# Fitting a nanobody to a SnoaL-like domain

How do you cover a surface where arginines and acidic side chains sit right beside methionines and valines? Buried charges need partners, while the nonpolar patches need a close fit. That is the problem posed by this site on a SnoaL-like domain-containing protein from unclassified Candidatus Saccharibacteria.

Target: MSSNGKFDIKNLKRAWESGDVSQLMANYAEGFKQTEMDASTPPSNPRLRTRQQFADVVESGLARGAKMTLSNLVPGQKQAAYGFSCLMPSGVKMVGNTILELKNGKIIKDTTVQVLDK

Starting nanobody (VHH, 118 residues): QVKLEESGGGLVQAGGSLRLSCAASGSISDDYHIGWFRQAPGKEREFVADIDLSDDRTYYADSVKGRFTIYRDNYKNTVYLQMNSLKPEDTAVYYCNAFSVPGSTAYWGQGTQVTVSS

Every structure here is modeled, and every binding verdict is a prediction drawn from those models, not a measurement. Numbering runs sequentially along each chain, without an antibody scheme, and residues are the binder's unless assigned to the target.

At the start, CDR3 and the framework lie against a target helix. Its R64 meets F37, D50, N97 and F99, and its E59 forms a salt bridge with R45. CDR3 also reaches the target's strands. Each candidate is built on the incumbent, the best design so far.

## The target helix and its flanks

The binder bearing G35->N and Y59->N is predicted to fall far below the incumbent. G35 in CDR1 only grazes target R64, as Y59 in CDR2 does target P89. The mutant cannot be placed reliably, so its contacts are unknown. Position 35 may have little room for a side chain, but losing the tyrosine could also matter.

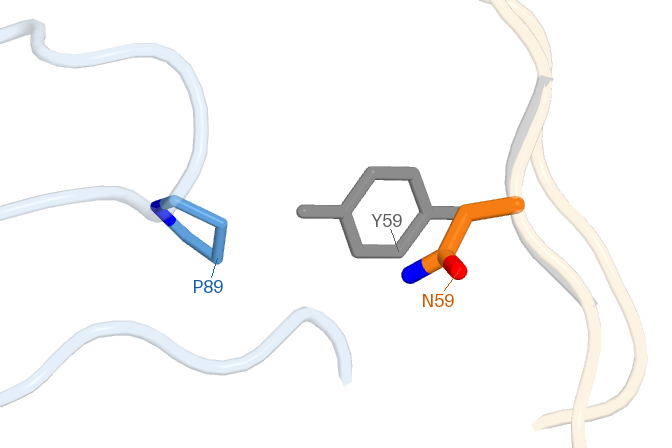
Y59->N is overlaid on the incumbent's pose near target P89, with the old side chain gray, the new one orange and the target blue. Each close-up shows one of several predicted models, with close polar atoms joined by dashes; the text goes by what most predictions agree on, which may be fewer bonds.

In CDR3, F99->M with P102->A is about affinity-neutral in the model, so the incumbent stays. Methionine covers the same target residues as the ring (S60, G61, R64 and M88), which suggests that nonpolar bulk matters more here than aromaticity. A102 brushes target M94 as well as target L116, which proline already skims. Elsewhere, V101 loses target M88 and G103 its backbone bond to target R47, while F47 gains packing with target R64 and S104 with target R47.

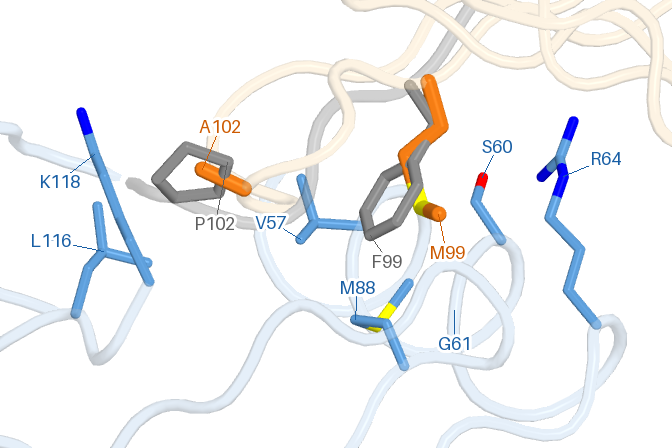
F99->M and P102->A are shown with target S60, G61, R64, M88 and L116.

Predicted binding after D50->F and T105->I is sharply reduced. D50 in CDR2 forms a salt bridge with target R64, whereas T105 in CDR3 only skims target R47, R49 and V57. No dependable pose emerges. Taking a counter-charge away from the arginine is the likelier cause, though the mutations are not separated.

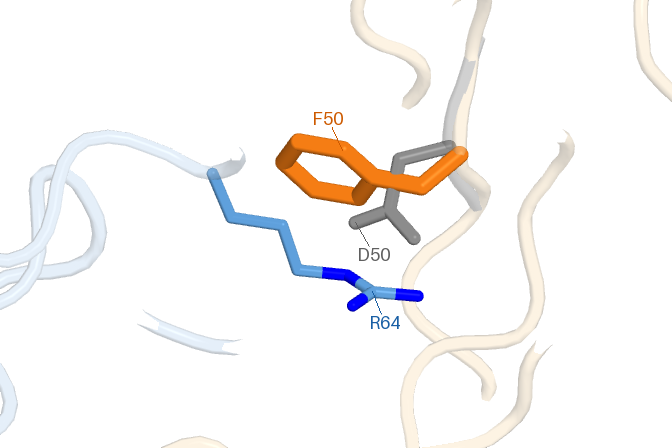
D50->F is overlaid on the incumbent's pose beside target R64.

Modeled next are N97->Y and G103->Q in CDR3, which appear to impair binding severely. N97 hydrogen-bonds to target S60 and R64, and G103 has a backbone bond to target R47. The mutant's placement is uncertain, but a bulky tyrosine would plausibly struggle to reproduce the short amide's bonds.

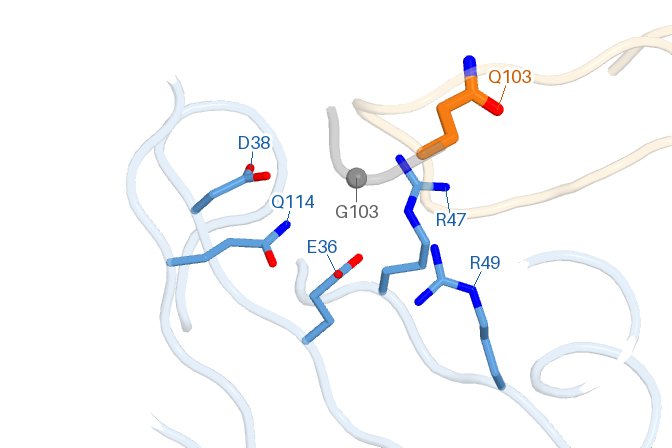
G103->Q is overlaid on the incumbent's pose among target E36, D38, R47, R49 and Q114.

Introducing I34->L and F99->D is expected to lower binding greatly. I34 in CDR1 has only a glancing contact with target R64, but F99 lies between the target helix and target M88. No trustworthy complex results. Aspartate might seem a good partner for the nearby arginine, yet it probably pays to shed its water while failing to fill the space that phenylalanine or methionine occupies.

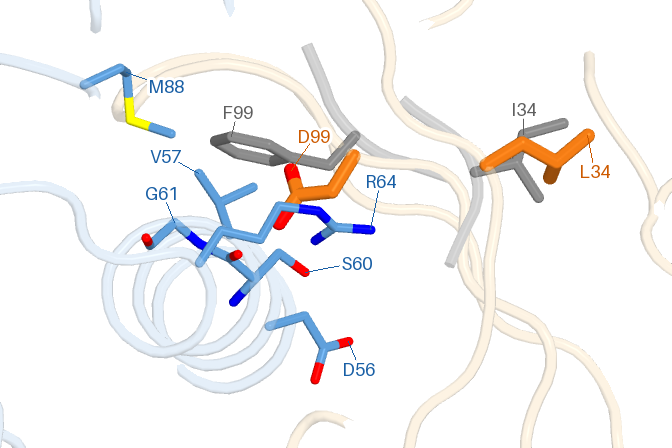
F99->D and I34->L are overlaid on the incumbent's pose with target S60, G61, R64 and M88.

## CDR1 and the base of CDR3

The candidate with D31->E and A106->K shows a large predicted affinity loss. D31 in CDR1 has no persistent target contact, while the methyl of A106 in CDR3 rests against target V57. The model finds no convincing pose, and a long, charged lysine in that spot is the natural suspect.

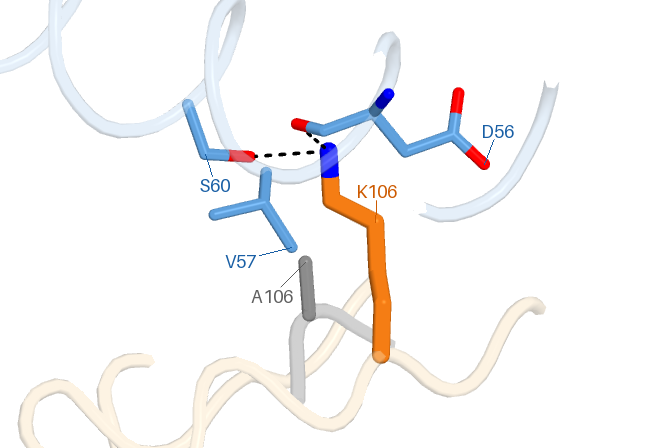
A106->K is shown with target D56, V57 and S60.

The binder carrying Y59->F and A106->M also trails the incumbent badly in the prediction. Position 59, at the margin near target P89, loses only a hydroxyl, while position 106 grows considerably beside target V57. Without a reliable pose this is inference, but methionine is uncharged, so size may be trouble enough.

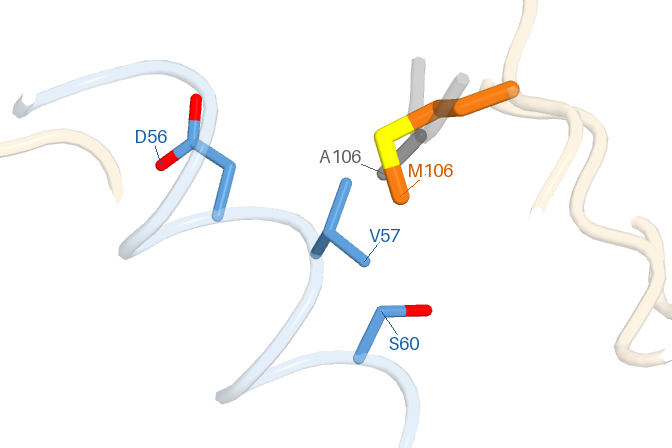
A106->M is shown beside target D56, V57 and S60.

The CDR1 pair D31->K and H33->N is computed to enhance affinity, and it becomes the incumbent. Position 31 makes no lasting target contact either way, and asparagine grazes target R64 much as histidine does. Framework F47 gains packing against that arginine. A subtle resettling around it is possible, but the mutated residues' own contacts do not explain the gain.

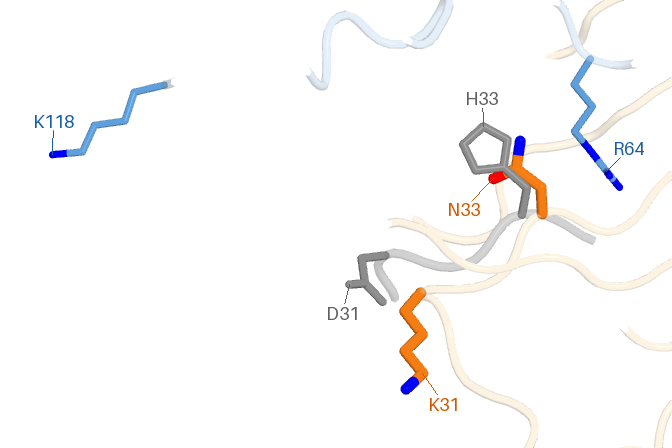
H33->N and D31->K are shown with target R64 and K118.

After V101->D and A106->T in CDR3, modeled binding drops steeply. In the incumbent, V101 leans on target M88, and A106 on target D56 and V57. The mutant has no settled pose. A carboxylate is a poor match for methionine, and branched threonine may crowd the helix, so either mutation could be responsible.

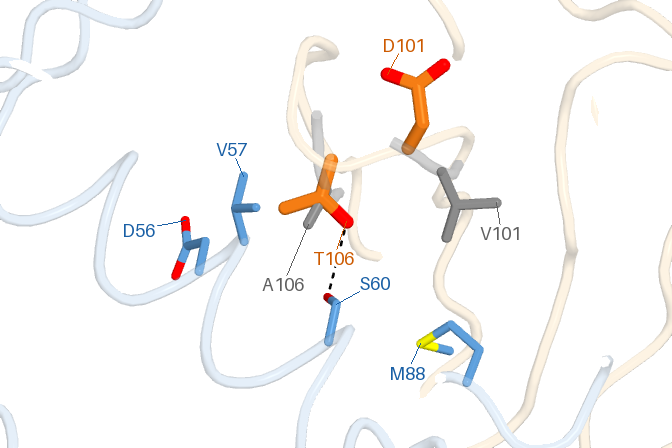
A106->T and V101->D are shown with target D56, V57, S60 and M88.

Here the model takes I34->T with A106->W, and binding appears badly impaired. I34 is again marginal to target R64, while tryptophan replaces the methyl nestled against target D56 and V57. New contacts cannot be assigned with confidence. Every larger residue tried at 106 accompanies a large predicted loss, which suggests tight space, although each comes with a second mutation.

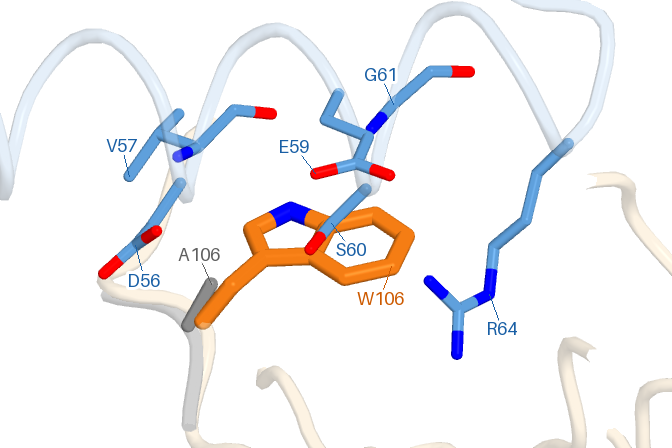
A106->W is overlaid on the incumbent's pose along target D56, V57, E59 and S60.

## The CDR3 tip and the target strands

Introducing I34->D and G103->R is predicted to lower binding markedly. D34 still grazes target R64, and R103 keeps the backbone bond to target R47. New hydrogen bonds join N33 to target R64 and S104 to target Q114, but E44 loses its bond to target S22, and F47 its packing against target A63 and R64. Position 34 usually points into a nanobody's core, where charge is costly, and R103 may be repelled by the target's arginines.

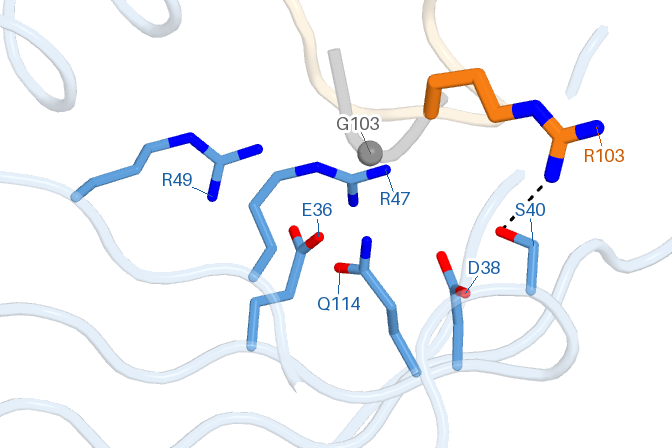
G103->R is shown among target E36, D38, R47, R49 and Q114.

P102->I with G103->L gives a predicted affinity gain and is carried forward. Isoleucine sits against target L116, as proline does in the incumbent, and leucine preserves the backbone bond to target R47. Neighboring S104 gains hydrogen bonds to target E36 and Q114. Replacing both proline and glycine may reshape the loop to present that serine better. Evidently position 103 need not be glycine.

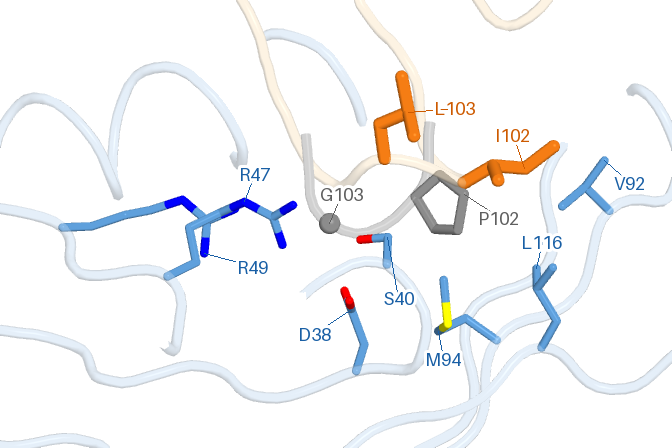
G103->L and P102->I are shown with target R47, R49, V92, M94 and L116.

The binder bearing V101->A and T105->Q outperforms the incumbent in the model and replaces it. Alanine keeps target M88 but gives up target V92, which I102 takes over. The light contact at 105 moves from target R49 and V57 to target R47. S104 trades its bond with target Q114 for another with target R49, and F47 loses its packing against target A63 and R64. The smaller residue may let the loop settle differently, but neither mutation can be credited alone.

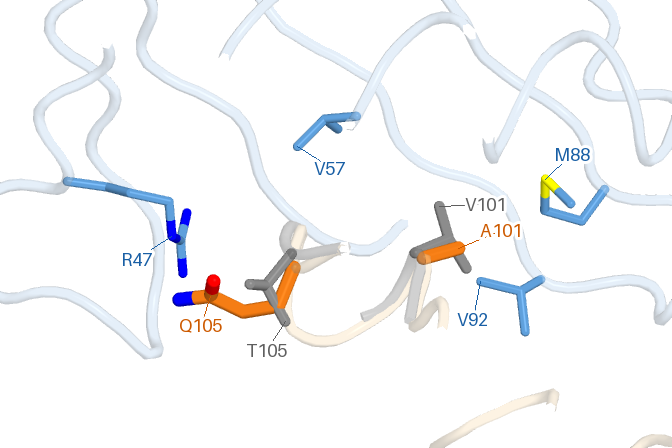
V101->A and T105->Q are shown with target R47, V57, M88 and V92.

## The CDR2 rim and CDR1

In CDR2, D52->S with R57->V is computed to be roughly affinity-neutral and is not kept. The original residues just reach target S90 and P89, respectively, and their replacements hold no steady contact. That target loop seems to contribute little.

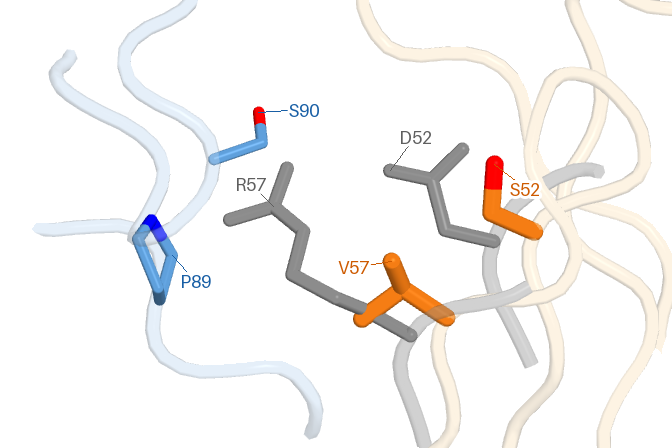
R57->V and D52->S are shown near target P89 and S90.

Expected binding after N33->S and G35->N is much reduced. N33 by now packs against target R64, with G35 at the fringe of the same residue, and the mutant yields no credible pose. Both candidates containing N35 fare poorly, consistent with crowding, though shortening N33 may cost packing too.

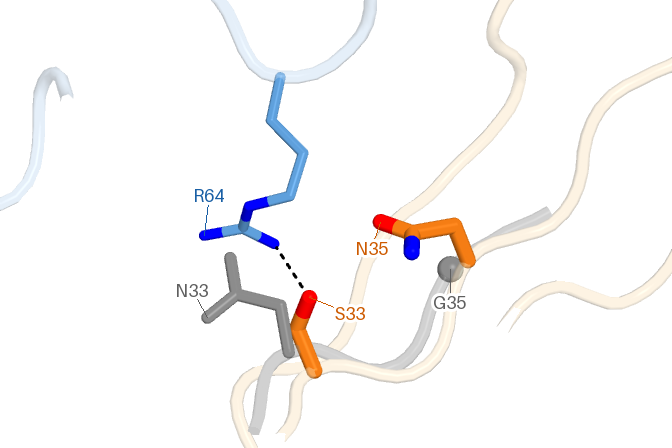
N33->S and G35->N are shown beside target R64.

Modeling K31->E with R57->I appears to leave binding about the same, so the incumbent stands. Position 31 has no stable target contact with either charge, and I57 loses the faint touch on target P89. This hints that H33->N matters more than D31->K in their shared gain, though it is never tested alone.

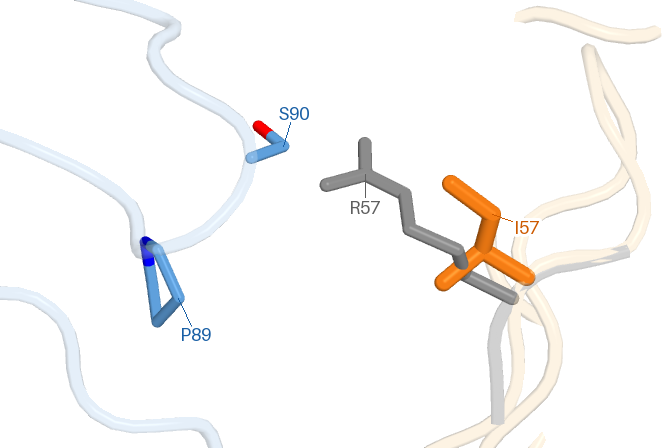
R57->I is shown near target P89 and S90.

## The whole interface

The best design carries D31->K, H33->N, V101->A, P102->I, G103->L and T105->Q. It is predicted to bind far better than the start, with a confidently modeled interface.

Final sequence: QVKLEESGGGLVQAGGSLRLSCAASGSISDKYNIGWFRQAPGKEREFVADIDLSDDRTYYADSVKGRFTIYRDNYKNTVYLQMNSLKPEDTAVYYCNAFSAILSQAYWGQGTQVTVSS

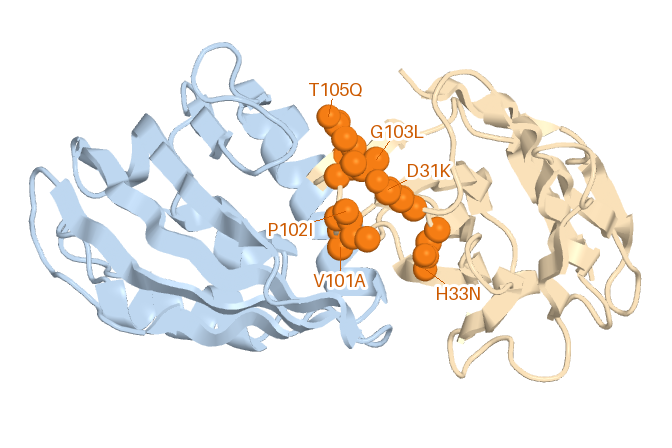
The final complex is shown with the target pale blue, the binder pale orange and the side chains that differ from the start as orange spheres.

The predictions favor a binder that surrounds target R64 with a carboxylate at 50, small amides at 33 and 97, and a sizable nonpolar residue, phenylalanine or methionine, at 99. The framework, never mutated here, adds F37 on target A63, E44 on target S22, R45 on target E59, and W108 on target D56 and E59.

Along the target strands, they favor alanine at 101 and aliphatic residues at 102 and 103, alongside Q105. This loop covers target M88 and V92, keeps the backbone bond to target R47, and lets S104 bond to target E36 and R49. Positions 31, 52 and 57 look tolerant.

Because the mutations all come in pairs, the cautions are inferences. The predictions favor keeping glycine at 35 and alanine at 106, avoiding aspartate at 34, 99 and 101, and not trading the polar partners of target R64 at 50 and 97 for aromatic rings.